# An antibody Fv against a Bacteroidota HMA domain-containing protein

## The starting design and how it sat

The starting design was an antibody Fv modelled against an HMA domain-containing protein from Bacteroidota, or possibly one domain of it.

Target sequence: MDSSKTATVKVKGVTCSMDVKMISANVEKLNGVSSCKPGKQGTTTTFDVKFNPALITEKEIFAAVEGTGSCENPKERPYKVKQ

Starting design: VH: EVQLVESGGGLVQPGGSLRLSCAASGFTFGDHYMNWVRQAPGKGLEWVGEIRDSDRSYTTHYAESVKGRFTISRDDSKNSLYLQMNSLKTEDTAVYYCARANYYDWGDGAIVIRFDPWGQGTTVTVSS VL: DIVMTQTPLSLSVTPGQPASISCKSSQSLEVKFGFTLLNWVLQKPGQSPQRLIYEASNRHSGVPDRFSGSGSGTDFTLKISRVEAEDVGVYYCMQSIIPRTFGQGTKLEIK

This is the structural model for those sequences.
Amino acid sequence: MDSSKTATVKVKGVTCSMDVKMISANVEKLNGVSSCKPGKQGTTTTFDVKFNPALITEKEIFAAVEGTGSCENPKERPYKVKQ
Amino acid sequence: EVQLVESGGGLVQPGGSLRLSCAASGFTFGDHYMNWVRQAPGKGLEWVGEIRDSDRSYTTHYAESVKGRFTISRDDSKNSLYLQMNSLKTEDTAVYYCARANYYDWGDGAIVIRFDPWGQGTTVTVSS
Amino acid sequence: DIVMTQTPLSLSVTPGQPASISCKSSQSLEVKFGFTLLNWVLQKPGQSPQRLIYEASNRHSGVPDRFSGSGSGTDFTLKISRVEAEDVGVYYCMQSIIPRTFGQGTKLEIK
């Protein structure tokens, strides 16, 4: 049974186009996430995340976004999820 | 400003040894993978090797042409990258550049996305 | 080792005219998560290499928009829409799968 949901995640701190791809990759590797598609990019960049809520929570998705490195320094964590 | 400055180049006879250094400033050196690239006179660019960060246990990779003869190391407390070159051959004559690598690491592996910046280079001449 | 083949190896271009450089890899440069590990670098006369394009099509900061990269898989192209005198130098493609390899270079000159 498909019980997937979609959340729109608003993210601050995206400064280059590679940041977008890195965030999507870090979220898509999570068990329970089927897709993480970038939307509007700007001072606030959005991501549409399709996930199975039986396997993963939005809080875990937000942590993966904020745990992503930047295109300038892979150890930096500049992203903040806005709720 | 992010800077990389190579040093230690010079003239050496075949079979000799030489150690190159790359001094880094303007960024957190220990957070990045580092690479050496060389360019023989009148020739194109050739990758020499890489060294990863402490999270990857400073793992190194080398081009086949230098494997067993060259050793890449780093000292993160001194913001410095090194290339120890042993058993030098005339075909090792080149300008040697260091380059900072930006990468993505997903746990099971890592990929290098780009080199930025490159140093200005140091010249190694191997001749008898 | 992945072989990178550039064509042409030399170009003479009248200022204001377009230029196009091809780079072909002996195997796919597509890796996990949709990354394409192809870079373009420029070496101007007497200078060290400098970044132009990463991940096949993304311009580095400060690179003029007359430069564009395209391609996927094994076939890649760098285009300059209107060549200027400052664009002279040698253009290299590089793949960043280990072991990393460069194309032979394409020398761009003004006619």
């Amino acid at each position: 049974m498909d019980s997937s949901k979609t959340a729109t995640v608003k993210v601050k701190g995206v400064t280059c186009s590679m940041d977008v791809k890195m965030i999507s990759a870090n979220v898509e590797k999570l068990n329970g996430v089927s897709s993480c598609k970038p939307g509007k990019q700007g001072t606030t960049t959005t991501f549409d995340v399709k996930f199975n809520p039986a396997l993963i929570t939005e809080k875990e998705i937000f942590a993966a976004v904020e745990g992503t490195g930047s295109c300038e320094n892979p150890k930096e964590r500049p992203y903040k999820v806005k709720q | 400003e992010v800077q990389l400055v190579e040093s230690g180049g010079g003239l050496v006879q075949p079979g000799g040894s030489l150690r190159l250094s790359c001094a880094a400033s303007g960024f957190t050196f220990g957070d990045h993978y580092m690479n050496w690239v060389r360019q023989a006179p009148g020739k194109g660019l050739e990758w020499v090797g890489e060294i990863r960060d402490s999270d990857r246990s400073y793992t190194t990779h080398y081009a086949e042409s230098v494997k067993g003869r060259f050793t890449i190391s780093r000292d993160d407390s001194k913001n410095s990258l090194y290339l120890q070159m042993n058993s030098l051959k005339t075909e090792d004559t080149a300008v040697y550049y260091c380059a900072r690598a930006n990468y993505y690491d997903w746990g099971d592996g890592a990929i290098v996305i780009r080199f930025d910046p490159w140093g200005q280079g140091t010249t190694v001449t191997v001749s008898s | 080792d992945i072989v990178m083949t550039q064509t042409p190896l030399s170009l003479s271009v009248t200022p204001g005219q377009p230029a196009s450089i091809s780079c072909k890899s002996s195997q796919s440069l597509e890796v996990k998560f949709g990354f394409t590990l192809l870079n373009w670098v420029l070496q101007k006369p007497g200078q060290s290499p400098q970044r132009l394009i990463y991940e096949a099509s993304n311009r580095h900061s400060g690179v003029p928009d007359r430069f564009s990269g395209s391609g996927s898989g094994t076939d890649f192209t760098l285009k300059i829409s209107r060549v200027e005198a400052e664009d002279v130098g040698v253009y290299y493609c590089m793949q960043s799968i280990i072991p990393r390899t460069f194309g032979q270079g394409t020398k761009l000159e003004i006619k």

All structures and effects on binding were computed rather than measured, and may not hold in reality. Numbering is sequential along each chain. Binder residues are marked VH or VL, and unmarked residues belong to the target.

The Fv spanned a helical face and a loop. On the helical face, VH Ile113 and VL Phe35, Tyr54 and Glu55 surrounded target Met18. VH Tyr104 lay against Met22 and Ala25, and VL Glu55 formed a salt bridge with Lys21. At the loop, VH Asp53, Asp55 and Tyr103 converged on target Lys75, while VH Asn102 and Arg114 hydrogen-bonded to the backbone of target Cys71.

Each trial was compared with the reference, meaning the best design up to that point.

## The Asn73–Lys75 loop and the VL contacts

Trial 1 put glycine in place of VH Asp55 and phenylalanine in place of VH Tyr103, and predicted affinity was far lower. The original side chains had given Lys75 a salt bridge and a hydrogen bond. Removing both carboxylate and hydroxyl probably left that lysine short of partners, although the variant could not be placed reliably.

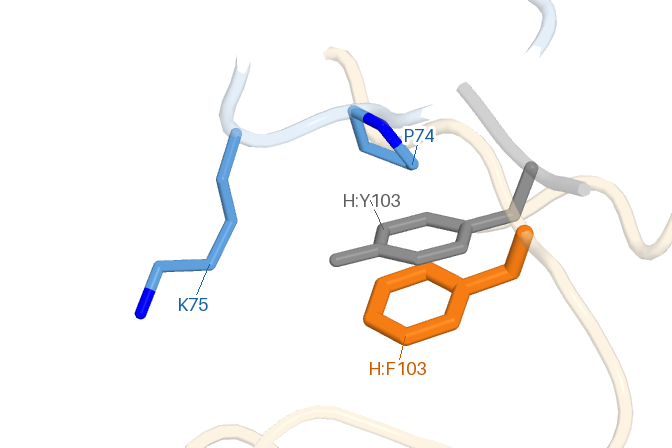
Phenylalanine in place of VH Tyr103 beside Pro74 and Lys75, with the old side chain gray, the new one orange and target residues blue. Only one of the repeated predictions is pictured each time, with dashes for its possible hydrogen bonds; the discussion ignores those that don't recur across predictions.

With phenylalanine in place of VH His32 and threonine in place of VL Asn58, trial 2 had higher predicted affinity and became the reference. The histidine had rested against Asn73, whereas the phenylalanine also reached Pro74. VL Thr58 only grazed Ser17, giving up the asparagine's hydrogen bond. Aromatic rings pair well with proline, which may explain the gain, but neither substitution was tested alone.

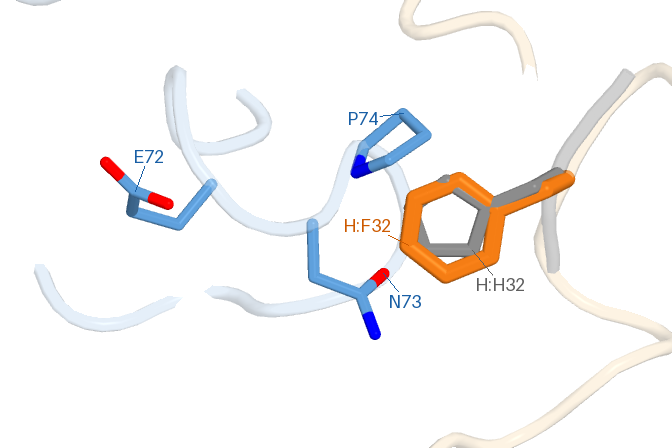
Phenylalanine in place of VH His32, near target Glu72, Asn73 and Pro74.

Glutamine in place of VL Gly34 left predicted affinity about the same in trial 3, and glycine was kept. Both residues hydrogen-bonded to Lys21 through their own backbone, so the side chain apparently mattered little.

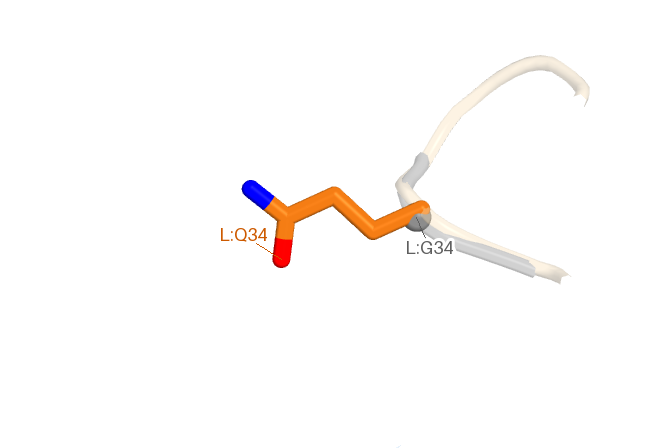
Glutamine in place of VL Gly34, with no target residue near enough to draw.

Trial 4 combined lysine in place of VH Asp31 with glutamate in place of VL Tyr54; predicted affinity was lower, and neither was kept. VH Lys31 still touched Lys75 but lost the hydrogen bond to Asn73, and VL Glu54 stayed against Met18. A positive charge beside lysine and a carboxylate against methionine both seemed poor matches. Nearby contacts shifted too, with VH Arg114 gaining a salt bridge to Glu72 and VH Tyr104 leaving Ala25.

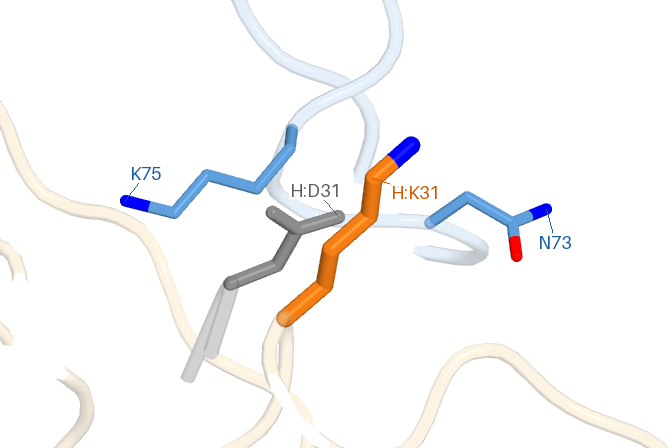
Lysine in place of VH Asp31, near target Asn73 and Lys75.

## Between the loop and the helical face

In trial 5, lysine in place of VH Phe32 and tyrosine in place of VH Ile113 gave lower predicted affinity, so the reference stood. The lysine traded packing against Asn73 and Pro74 for a hydrogen bond to the Glu72 backbone, and VH Tyr103 lost its bond to Lys75. The new tyrosine kept Met18, added Met22 and bonded to the Cys71 backbone. The losses at the loop may have outweighed these additions and the salt bridges gained nearby.

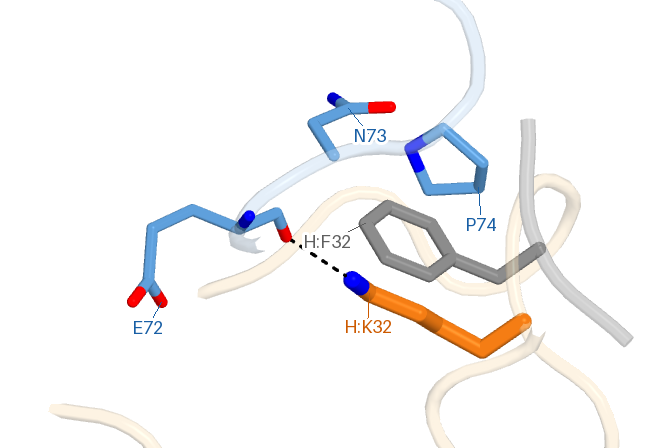
Lysine in place of VH Phe32, near target Glu72, Asn73 and Pro74.

Phenylalanine in place of VH Tyr104 and tyrosine in place of VH Trp106 brought higher predicted affinity in trial 6, and both were carried forward. VH Phe104 stayed on Met22 and Ala25 and packed against Asn26 instead of hydrogen-bonding to it. VH Tyr106 kept the bond from its backbone to Lys29. Elsewhere, VH Asp31 settled against Asn73, while VL Phe35 left Met22 and Ala25. A plain ring may suit this largely nonpolar patch, but the contacts did not clearly explain the gain.

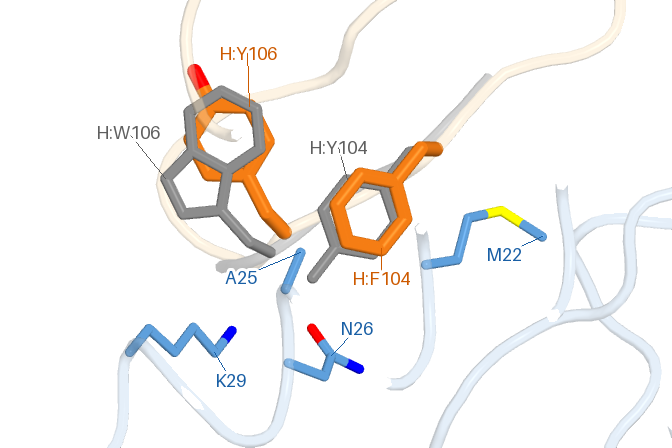
Phenylalanine in place of VH Tyr104 and tyrosine in place of VH Trp106, with target Met22, Ala25, Asn26 and Lys29.

Trial 7 used methionine in place of VH Phe32 and asparagine in place of VH Ile113, and predicted affinity fell far lower. No dependable complex emerged, and both were dropped. Losing the ring on Pro74 and setting a polar amide by Met18 were each plausible causes.

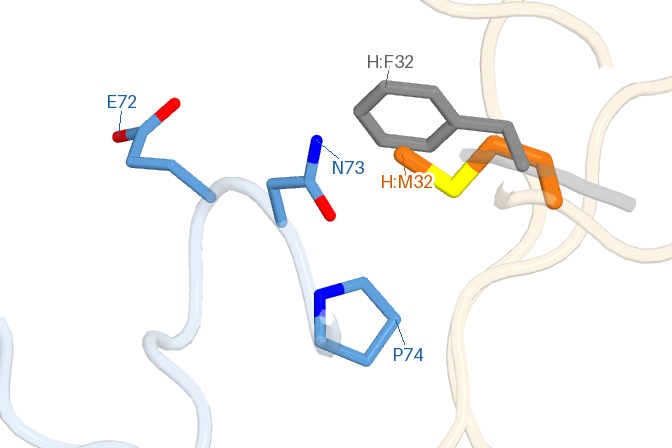
Methionine in place of VH Phe32, near target Glu72, Asn73 and Pro74.

## Around Lys21 and Lys75

Asparagine in place of VH Asp55 and lysine in place of VL Glu55 made predicted affinity much lower in trial 8. These acids had formed salt bridges with Lys75 and Lys21, respectively. The variant's placement was uncertain, but neutralizing one charge and reversing the other probably spoiled both pairings.

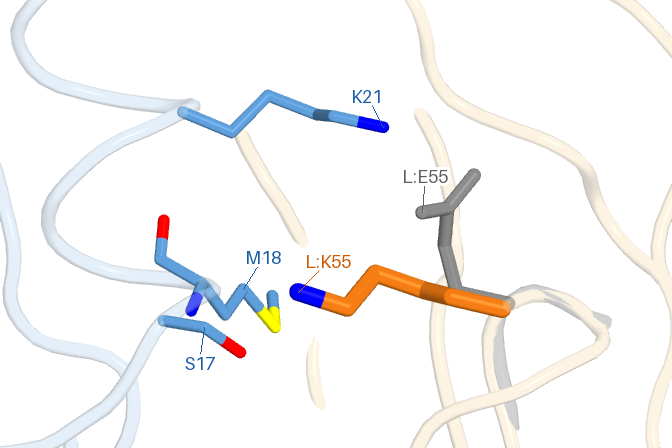
Lysine in place of VL Glu55, laid onto the reference pose near target Ser17, Met18 and Lys21.

For trial 9, with arginine in place of VL Tyr54 and histidine in place of VL Glu55, predicted affinity was far lower. Met18 lost an aromatic neighbour and Lys21 its acidic partner. Arginine may also have repelled that lysine, though there was no trustworthy structure to check.

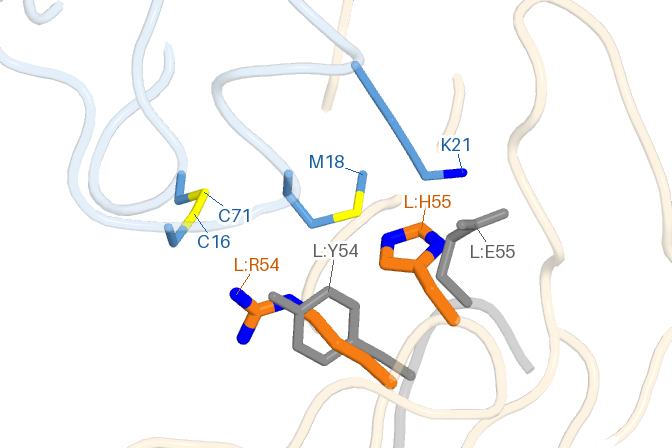
Arginine in place of VL Tyr54 and histidine in place of VL Glu55, with target Cys16, Met18, Lys21 and Cys71.

Trial 10 paired phenylalanine in place of VH Tyr103 with methionine in place of VH Phe104, giving much lower predicted affinity. The new contacts could not be established. Either the missing hydroxyl at Lys75 or the missing ring over Met22, Ala25 and Asn26 could have been responsible.

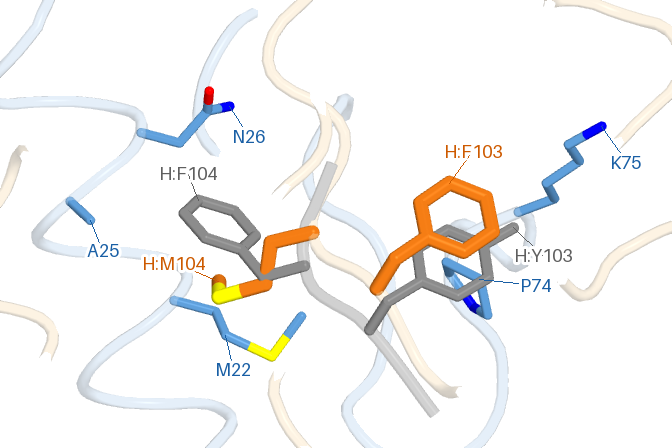
Phenylalanine in place of VH Tyr103 and methionine in place of VH Phe104, with target Met22, Ala25, Asn26, Pro74 and Lys75.

When trial 11 put tyrosine in place of VH Asp55 and leucine in place of VH Tyr103, predicted affinity was far lower. No convincing binding mode was found. As in trial 1, a carboxylate and a hydroxyl serving Lys75 had been removed, and bulky replacements apparently did not compensate.

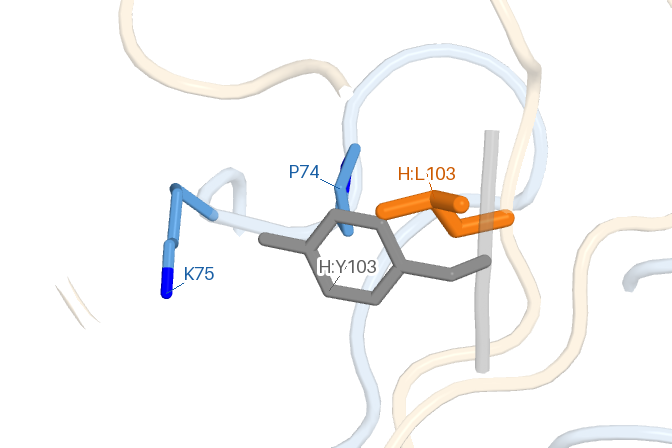
Leucine in place of VH Tyr103, near target Pro74 and Lys75.

Aspartate in place of VH Phe32 and threonine in place of VH Tyr103 sent predicted affinity far lower in trial 12. The model was too uncertain to read, but both rings had lain against Pro74, which short polar side chains would probably cover poorly. The trial 6 design remained the reference.

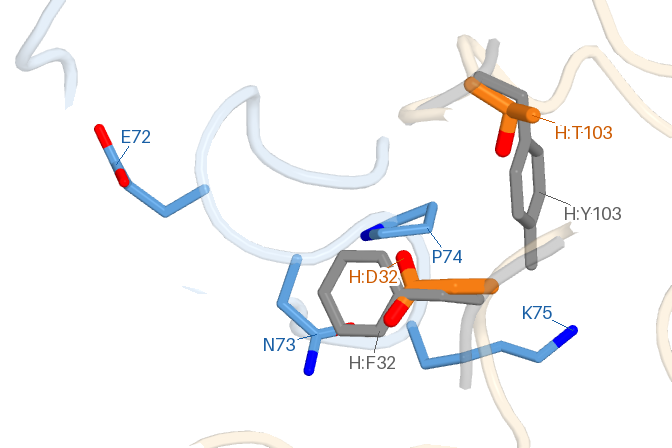
Aspartate in place of VH Phe32 and threonine in place of VH Tyr103, laid onto the reference pose by target Glu72, Asn73, Pro74 and Lys75.

## CDR-H3 and its neighbours

Trial 13 placed tryptophan in place of VH Ile113 and reached higher predicted affinity, becoming the reference. Isoleucine had contacted only Met18, whereas tryptophan also reached Met22 and Cys71. The gain belonged to this substitution alone, probably because the broad indole linked sulfur-containing residues of the helix and loop.

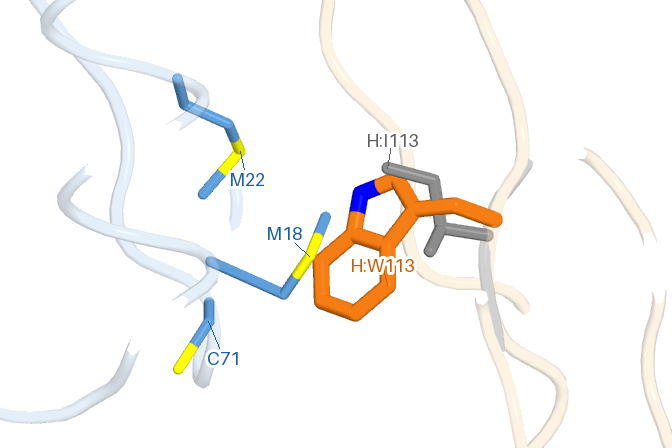
Tryptophan in place of VH Ile113, with target Met18, Met22 and Cys71.

With threonine in place of VH Phe32 and glutamate in place of VH Tyr106, predicted affinity in trial 14 was much lower, and neither was retained. The variant had no reliable orientation. Lost packing against Asn73 and Pro74 was a possible cause; the glutamate's role was unclear, since VH Tyr106 had bonded to Lys29 through its backbone.

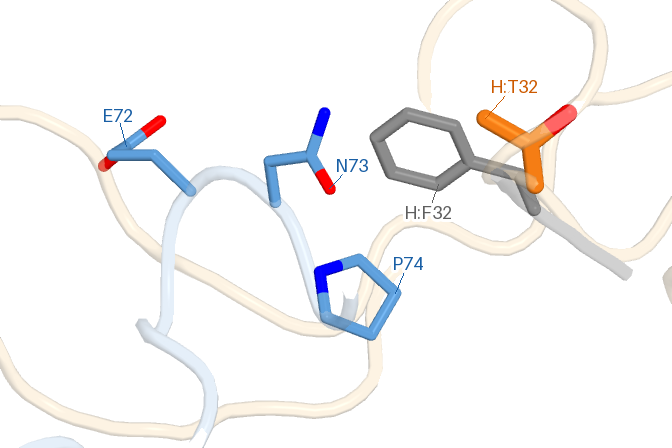
Threonine in place of VH Phe32, laid onto the reference pose near target Glu72, Asn73 and Pro74.

Glutamine in place of VH Asp55 and tyrosine in place of VH Arg114 gave far lower predicted affinity in trial 15. The salt bridge to Lys75 became a hydrogen bond, while the tyrosine preserved the bond to the Cys71 backbone. VH Tyr103 lost its bond to Lys75, VH Trp113 left Cys71, and VL Gly34 lost its bond to Lys21, suggesting that the interface loosened broadly.

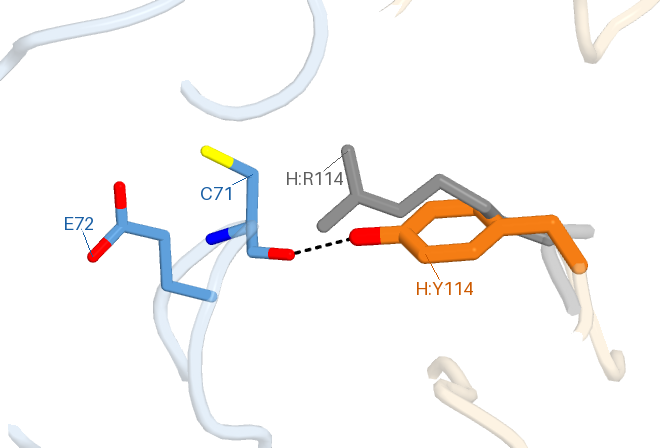
Tyrosine in place of VH Arg114, near target Cys71 and Glu72.

## The whole interface

The trial 13 design was best overall, with far higher predicted affinity than the start and an interface modelled with moderate confidence. It carried VH Phe32, Phe104, Tyr106 and Trp113, plus VL Thr58.

Final design: VH: EVQLVESGGGLVQPGGSLRLSCAASGFTFGDFYMNWVRQAPGKGLEWVGEIRDSDRSYTTHYAESVKGRFTISRDDSKNSLYLQMNSLKTEDTAVYYCARANYFDYGDGAIVWRFDPWGQGTTVTVSS VL: DIVMTQTPLSLSVTPGQPASISCKSSQSLEVKFGFTLLNWVLQKPGQSPQRLIYEASTRHSGVPDRFSGSGSGTDFTLKISRVEAEDVGVYYCMQSIIPRTFGQGTKLEIK

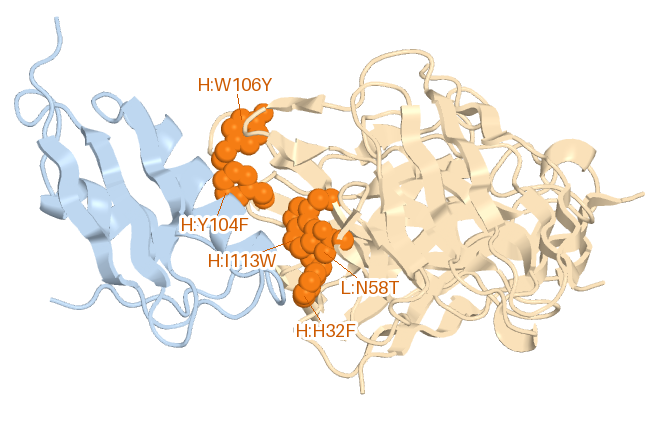
The final complex, with the target pale blue, the binder pale orange and side chains that differ from the start as orange spheres.

The predictions favored aromatic cover for the target's nonpolar surfaces: VH Trp113 across Met18, Met22 and Cys71, VH Phe104 over Met22 and Ala25, and VH Phe32 and VH Tyr103 against Pro74. They also favored acidic partners for the lysines, with VL Glu55 at Lys21 and VH Asp55 at Lys75, supported by VH Asp53 and the VH Tyr103 hydroxyl.

They disfavored variants that neutralized or reversed the acids at VH 55 and VL 55, removed that hydroxyl, or exchanged the rings for small, flexible or charged side chains. Among these preferences, only tryptophan at VH 113 was isolated; the rest were inferred from paired substitutions and modelled contacts.